Biochemist: How does a small helical binder cover a surface where greasy side chains lie among arginines, acids and loop backbone? That is the problem posed by this tail assembly chaperone from Aureimonas endophytica.

The target sequence is: MDISAFRRDSSSLENGMWVEAIPGPDLKPIEGLSLKVRGTDSDAYAFALSRKQLAADGADLEADGSIKPEAMLRIRQELLHEVVLLDWSGLTSGEEKVGYDPDLARQWLLNPDYRDFQDLVQRAAGIANRRVREKTEAAVKN

The starting minibinder is: DPVERIREKMRKLREDFLEEYDELYDIAEENGGSENVPIVLEDIVEKFEKRFNMYLFSLERVERRQ

Modelled complex:
């Protein structure tokens, strides 16, 4: 057994990759939009999630010691803008092109009115995970 | 009983996951099926897994205190 069969390409997963044709709410790919995302299988995501879980305290906890549902949602939203979403191309507001801006990303990803965008970013991160898995599987089989 | 309350939340989480799973297939049927169902299903499964693990951490913490 060659040791390379157990190697994953973690570089693109940790540094992020551009993802296109992300399925929208109707399951159809969204044309003309690309997101640069770090996958949720990345070490960066795992470490950030662990830090947020360990930091949960009184205001984030129910009386039984479990994390509140609203804190779980906030953690997801924070990770999307802090770790997952790195860049975009093809967004407009009205007729104006909107370039990537970390402050805009934070505003949209923490705002419940933009849940569909949050789901889209999460979906892109899952596609990034899948591309790394499929690349590894193809290399082993060849 | 904090342990049982957390277990009830985990059961509700499972019920919510199954509802979201069914909704995915309803959307697929309304749109004539979709090759993207596996991609979106992985997203739903991951959301469930992350929340479930948060409750597991809580449950282990509470059990150690007892």
């Amino acid at each position: 057994m060659d040791i390379s069969a157990f190697r994953r390409d973690s570089s693109s997963l940790e540094n992020g990759m551009w993802v296109e044709a992300i399925p929208g709410p109707d399951l159809k790919p969204i044309e003309g939009l690309s997101l640069k995302v770090r996958g949720t299988d990345s070490d960066a995501y795992a470490f950030a999630l662990s830090r947020k879980q360990l930091a949960a305290d009184g205001a984030d906890l129910e009386a039984d010691g479990s994390i509140k549902p609203e804190a779980m949602l906030r953690i997801r939203q924070e990770l999307l803008h802090e770790v997952v979403l790195l860049d975009w191309s093809g967004l407009t507001s009205g007729e104006e092109k909107v370039g990537y801006d970390p402050d805009l990303a934070r505003q949209w990803l923490l705002n419940p009115d933009y849940r569909d965008f949050q789901d889209l970013v999460q979906r892109a991160a899952g596609i990034a995970n899948r591309r790394v898995r499929e690349k590894t599987e193809a290399a082993v089989k060849n | 009983d904090p342990v049982e309350r957390i277990r009830e939340k985990m059961r509700k989480l499972r019920e919510d996951f199954l509802e979201e799973y069914d909704e995915l297939y309803d959307i697929a049927e309304e749109n004539g099926g979709s090759e993207n169902v596996p991609i979106v299903l992985e997203d739903i499964v991951e959301k469930f897994e992350k929340r479930f693990n948060m409750y597991l951490f809580s449950l282990e913490r509470v059990e150690r205190r007892q």

Structural biologist: Every structure and effect on binding here is a computational judgement about a predicted interface, with nothing measured.

Biochemist: On the binder's second helix, Glu42 forms salt bridges with target Arg130 and Arg133, and Lys50 rests on target Leu49. Does Glu42Arg with Lys50Leu favour or disfavour binding?

Structural biologist: It strongly disfavours predicted binding, so the start remains the running best. The variant cannot be placed reliably. An arginine facing two arginines suggests repulsion, though either edit could be responsible.

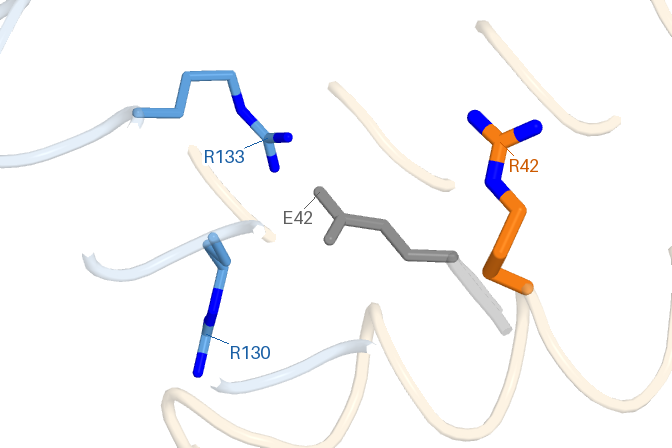
Glu42Arg beside target Arg130 and Arg133, with the old side chain gray, the new one orange and target residues blue. Dashes in these pictures mark polar contacts in a single prediction; the text counts only contacts that most of the models share.

Biochemist: Binder Phe57 only grazes target Gln53. What is expected of Phe57Tyr?

Structural biologist: Probably diminished binding, so phenylalanine stays. No dependable arrangement emerges, leaving the cost of the added hydroxyl unexplained.

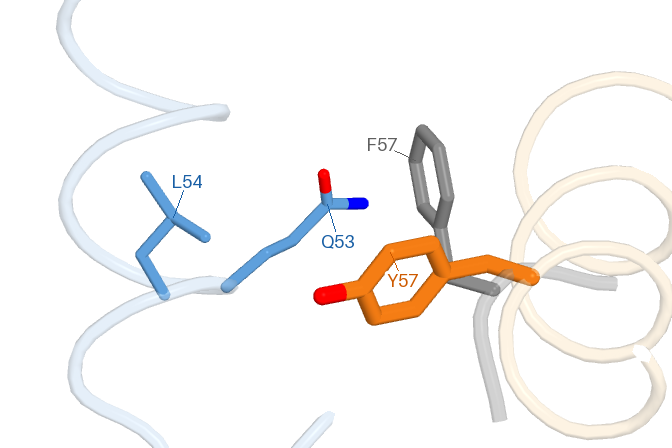
Phe57Tyr with target Gln53 and Leu54.

Biochemist: Binder Glu46 touches and hydrogen-bonds to target Thr40, a turn from where Lys50 meets target Leu49. How does predicted affinity change with Glu46Phe and Lys50Val?

Structural biologist: It rises, and both edits are carried forward. Phe46 lies against target Thr40, Tyr45 and Gln122, while Val50 keeps the leucine contact. Nonpolar side chains plausibly suit this tyrosine and leucine patch better than charges, but the credit cannot be divided.

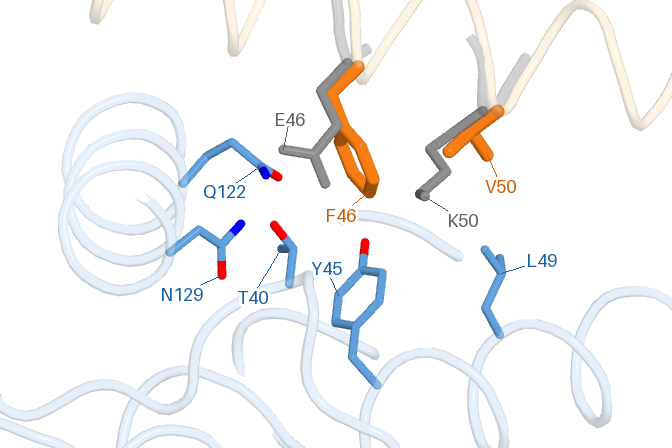
Glu46Phe and Lys50Val with target Thr40, Tyr45, Leu49 and Gln122.

Biochemist: Glu30, on the binder's first helix, has no lasting target contact. How would Glu30Arg fare against the running best?

Structural biologist: Likely better, and it is kept. The arginine finds no steady partner either, so contacts don't explain the gain. Longer-range electrostatics might contribute.

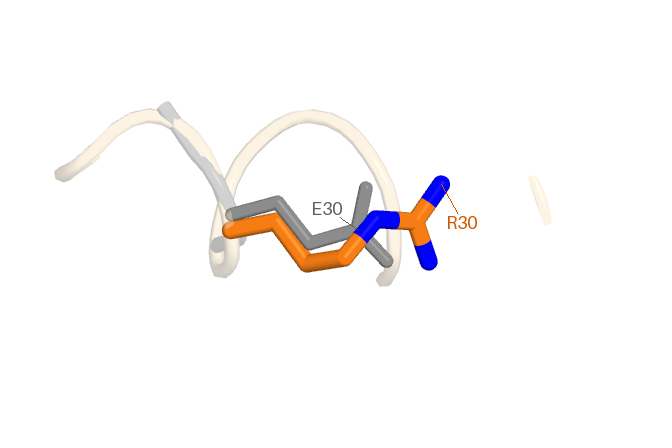
Glu30Arg, with no target residue near enough to draw.

Biochemist: Binder Met54 nestles among target Gln53, Ile67, Met72 and Ile75, and binder Tyr55 covers target Ser66 and Met72. Might Met54Gln with Tyr55Trp bind more poorly?

Structural biologist: Yes, much poorer binding is expected. Gln54 touches target Gln53, Ser66 and Ile67, hydrogen-bonding to the isoleucine's backbone, but leaves Met72 and Ile75. Trp55 has no steady partner, and binder Pro2 and Ile6 lose their loop contacts. One hydrogen bond probably cannot repay the lost packing.

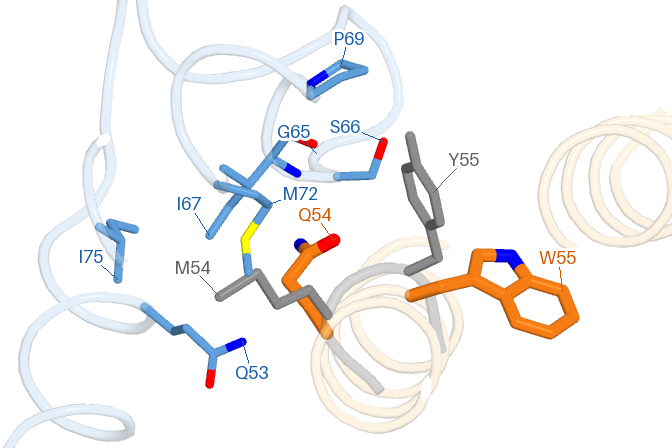
Met54Gln and Tyr55Trp with target Gln53, Ser66, Ile67, Met72 and Ile75.

Biochemist: Binder Ile27 leans on target Asp26 and Leu27. Binder Asn36 touches target Pro23 and hydrogen-bonds to the Leu27 backbone. True or false: Ile27Gln with Asn36Gly binds about as well as the running best?

Structural biologist: False; it is predicted to bind better, and both edits stay. Gln27 still touches target Leu27 and hydrogen-bonds to the backbone of target Pro25. Gly36 bonds to that leucine backbone to backbone, and binder Asn31 gains a bond to the target's Asp26 backbone, though binder Ser34 and Asp43 shed some packing. Together the edits seem to suit the loop's exposed peptide groups.

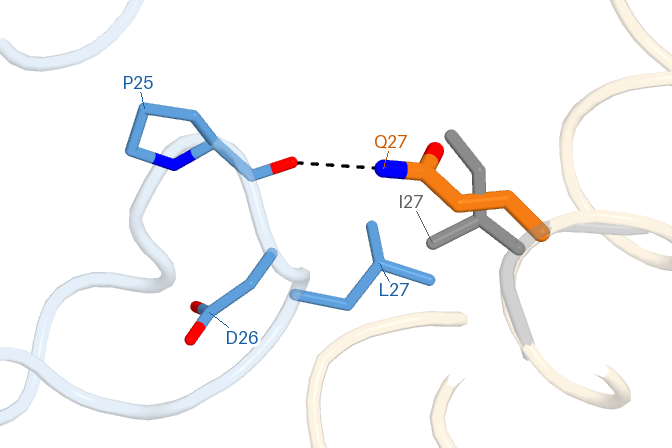
Ile27Gln with target Pro25, Asp26 and Leu27.

Biochemist: Binder Lys9 makes a salt bridge with target Asp64 and a hydrogen bond to Ser66. Does Lys9Met favour or disfavour binding?

Structural biologist: It heavily disfavours modelled binding. Methionine merely brushes target Pro69, and binder Ile6, Met54 and Phe57 lose contacts. It has much of lysine's length but no charge, suggesting that the ammonium group anchors this acidic loop.

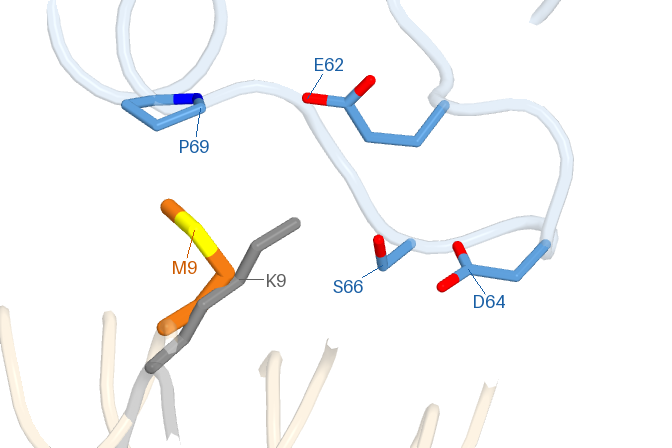
Lys9Met with target Glu62, Asp64, Ser66 and Pro69.

Biochemist: Binder Val37 skims target Leu27, and binder Phe46 sits on target Thr40 and Tyr45. What should we expect from Val37Ile with Phe46Asn?

Structural biologist: Probably greatly diminished binding. Neither new residue holds a contact, although binder Val40 and Asp43 gain some. Losing the aromatic surface against the target's tyrosine is a plausible cause, but it isn't isolated.

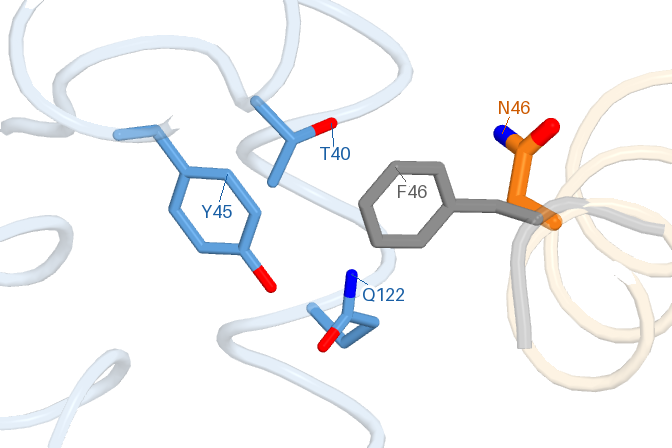
Phe46Asn with target Thr40, Tyr45 and Gln122.

Biochemist: Binder Arg5 lies against target Asp64. What does Arg5Ser do to predicted affinity?

Structural biologist: It holds steady, so the running best keeps arginine. Serine touches the same aspartate and hydrogen-bonds to it, so a positive charge seems dispensable here.

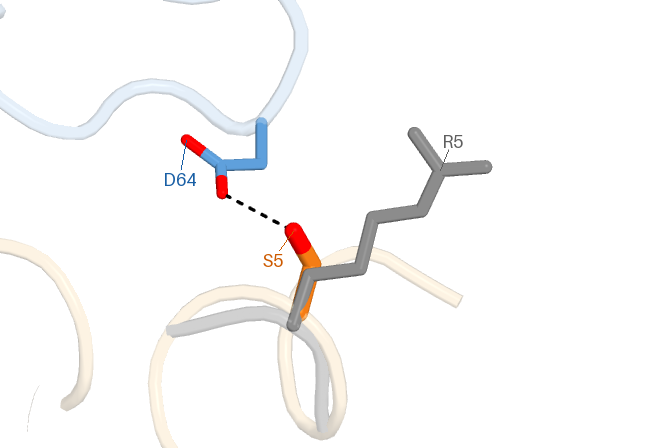
Arg5Ser with target Asp64.

Biochemist: Binder Arg51 rests on target Met72. Were the binder to carry Arg51Glu, how would it fare?

Structural biologist: Likely on par with the running best, and it isn't adopted. Glutamate retains the contact, while binder Lys47 comes near the like-charged target Arg115. The methionine probably uses the side chain's carbon stem, whichever charge it carries.

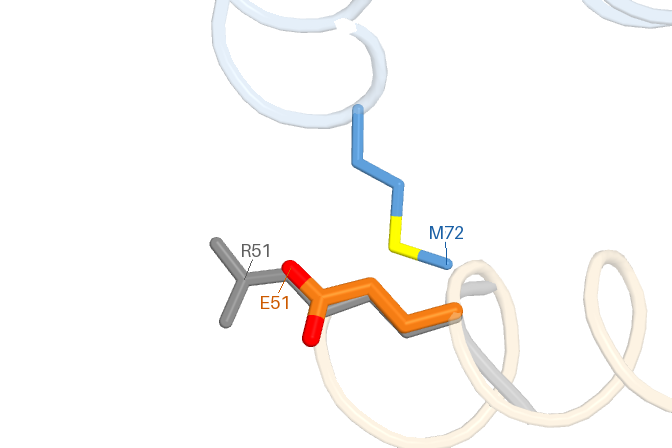
Arg51Glu with target Met72.

Biochemist: Binder Lys12 has no steady partner, while Met54 occupies the target's Gln53, Ile67, Met72 and Ile75 pocket. Might Lys12Asp with Met54Phe weaken binding?

Structural biologist: No; predicted binding is similar, and neither edit is kept. Phenylalanine preserves those contacts and reaches target Leu49. The pocket apparently accepts another large hydrophobic group, though the two edits could offset each other.

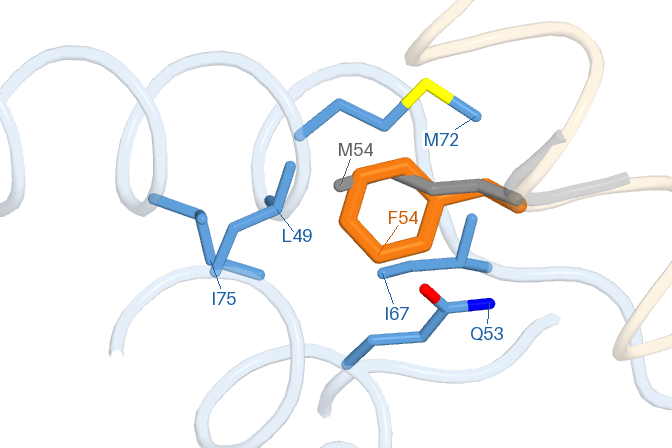
Met54Phe with target Leu49, Gln53, Ile67, Met72 and Ile75.

Biochemist: Binder Arg5 and Lys9 both meet target Asp64, and the lysine also bonds to target Ser66. True or false: Arg5Leu with Lys9Ala leaves binding about equal?

Structural biologist: False; computed binding is far worse, with no trustworthy placement. Since serine is tolerated at position 5 and methionine at 9 is not, the missing lysine is the likelier cause.

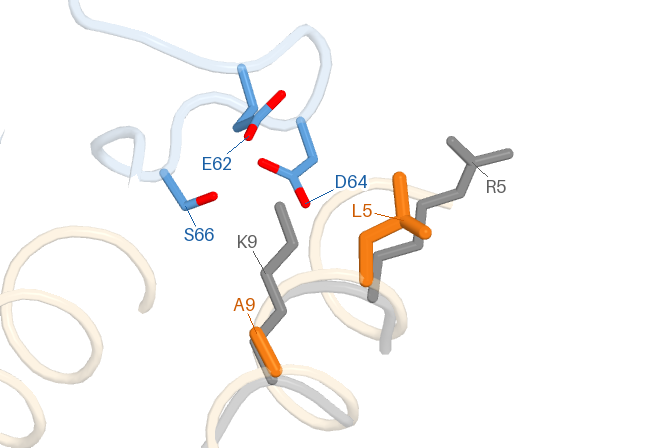
Arg5Leu and Lys9Ala, laid onto the earlier design's pose, with target Glu62, Asp64 and Ser66.

Biochemist: Binder Leu24 touches target Leu27, and binder Arg61 hydrogen-bonds to the backbone of target Gly65. Is Leu24Ala with Arg61Thr favourable or unfavourable?

Structural biologist: Unfavourable for predicted binding. Both new residues lose contact, although binder Ser34 gains a bond to the target's Leu27 backbone. The shorter side chains probably cannot reach, and either loss could matter.

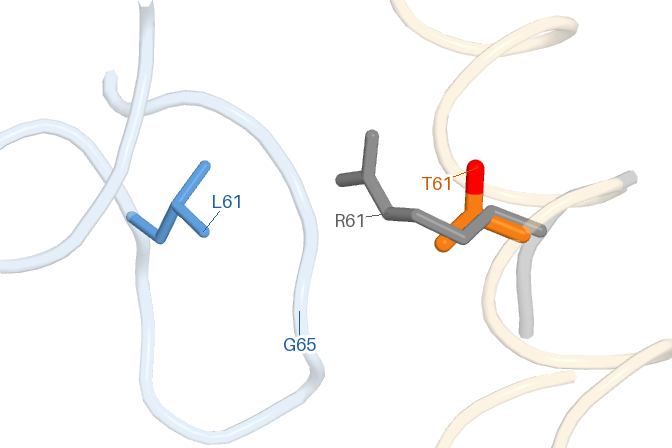
Arg61Thr with target Leu61 and Gly65.

Biochemist: Binder Val40 fits against target Leu27 and Arg123. What is the expected outcome of Val40Leu?

Structural biologist: Probably sharply diminished binding. Leucine has the same partners, so the contacts don't explain it. Perhaps this spot needs valine's compact shape.

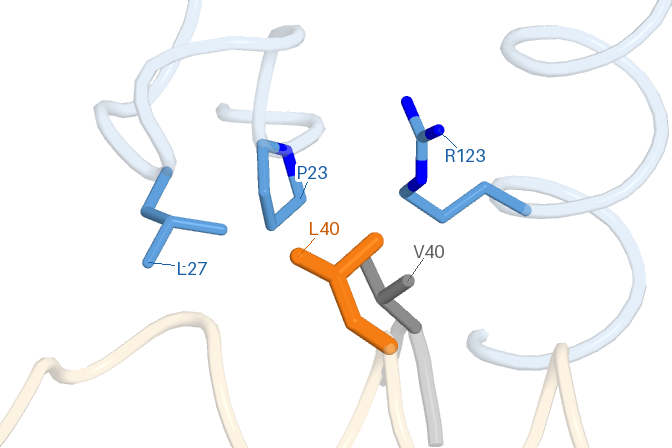
Val40Leu with target Pro23, Leu27 and Arg123.

Biochemist: Back to binder Arg61 and its bond to the target's Gly65 backbone. How does predicted affinity respond to Arg61Phe?

Structural biologist: It falls steeply, and the modelled complex becomes uncertain. Phenylalanine cannot donate a hydrogen bond, which suggests that arginine's long polar reach helps secure this loop.

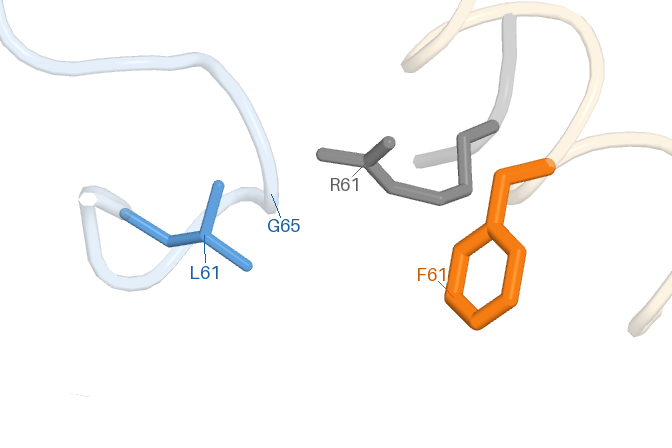
Arg61Phe with target Leu61 and Gly65.

Biochemist: Binder Val50 meets target Leu49, and binder Ser58 meets target Ser66. How would Val50Glu with Ser58Glu compare with the running best?

Structural biologist: Likely far worse. Both contacts persist, and Glu50 even adds a hydrogen bond to target Tyr45 and a salt bridge with target Arg76. However, binder Met54 loses target Ile67 and Ile75. Burying carboxylates or crowding the loop may cost more than the new bonds return.

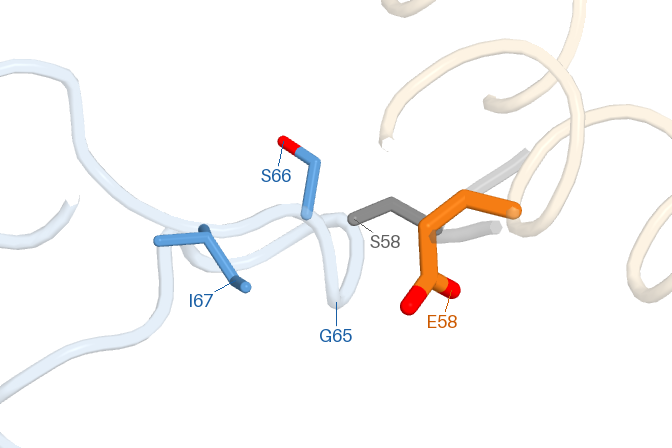
Ser58Glu with target Gly65, Ser66 and Ile67.

Biochemist: Binder Gly36 shares a backbone hydrogen bond with target Leu27, which binder Val37 scarcely reaches. Might Gly36Glu with Val37Ile bind more poorly?

Structural biologist: Yes, poorer binding is expected. Glu36 lies on target Pro23 and Pro29 without that bond, Ile37 has no stable contact, and binder Gln27 and Asn31 lose their bonds to the loop. Glutamate may displace the loop, though the isoleucine could contribute.

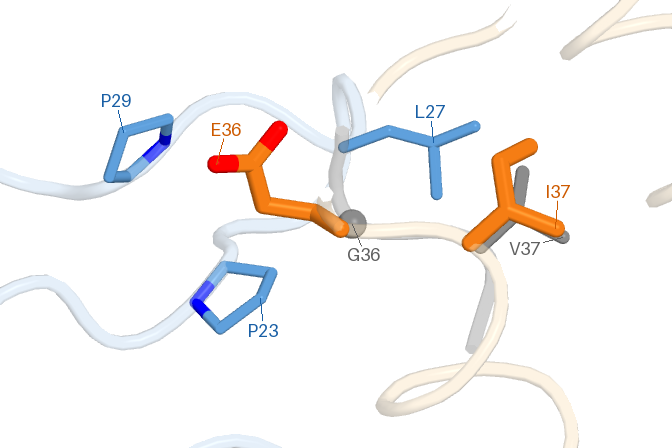
Gly36Glu and Val37Ile with target Pro23, Leu27 and Pro29.

Biochemist: Binder Leu24 touches target Leu27, and binder Ile39 contacts target Pro23, Arg123, Ile127 and Arg130. True or false: Leu24Ala with Ile39Tyr matches the running best?

Structural biologist: False; it is predicted to bind far worse. Tyr39 keeps only target Pro23 and Ile127, while binder Ala24 and Gln27 lose their hold on the target's leucine. A poorly fitting ring, thinner packing around that leucine, or both could account for it.

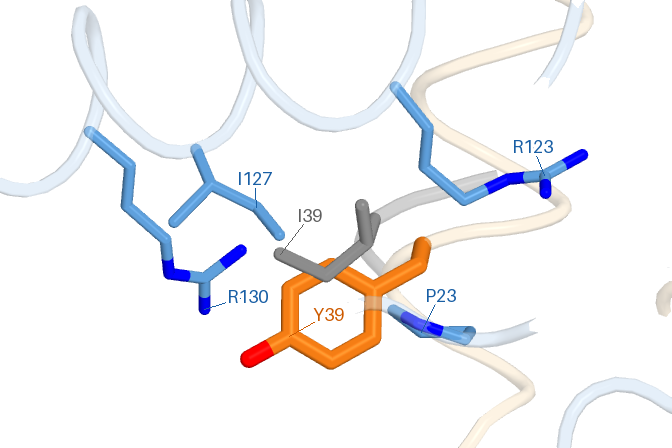
Ile39Tyr with target Pro23, Arg123, Ile127 and Arg130.

Biochemist: Which design is best overall?

Structural biologist: The one carrying Ile27Gln, Glu30Arg, Asn36Gly, Glu46Phe and Lys50Val. It is predicted to bind far better than the start, with a confidently modelled interface.

Its sequence is: DPVERIREKMRKLREDFLEEYDELYDQAERNGGSEGVPIVLEDIVFKFEVRFNMYLFSLERVERRQ

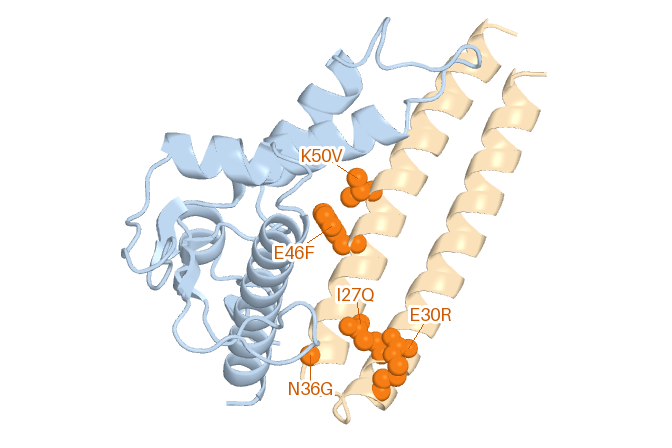
The final complex, with the target pale blue, the binder pale orange and side chains that differ from the start as orange spheres.

Biochemist: So what does this target want from a binder?

Structural biologist: The predictions favour a nonpolar centre flanked by polar anchors, though paired edits leave individual contributions uncertain. In the centre, they prefer binder Phe46 and Val50 over the target's Tyr45 and Leu49, and methionine or phenylalanine at binder position 54, with Tyr55 and Phe57 alongside.

The target's acidic loop around Asp64 calls for binder Lys9 and Arg61, both long, positive hydrogen-bond donors. The loop around target Leu27 suits backbone bonds from binder Gln27, Asn31 and Gly36, with Leu24, Ile39 and a compact Val40 packing nearby. Binder Glu42 complements target Arg130 and Arg133, and binder Arg30 helps without steady contact.

Binder positions 5 and 51 allow some latitude. The predictions argue against stripping the donors from 9 or 61, enlarging 40 or adding a hydroxyl at 57. Less certainly, they discourage arginine at 42, polar residues at 46 or 54, glutamate at 36, 50 or 58, alanine at 24 and a bulky ring at 39.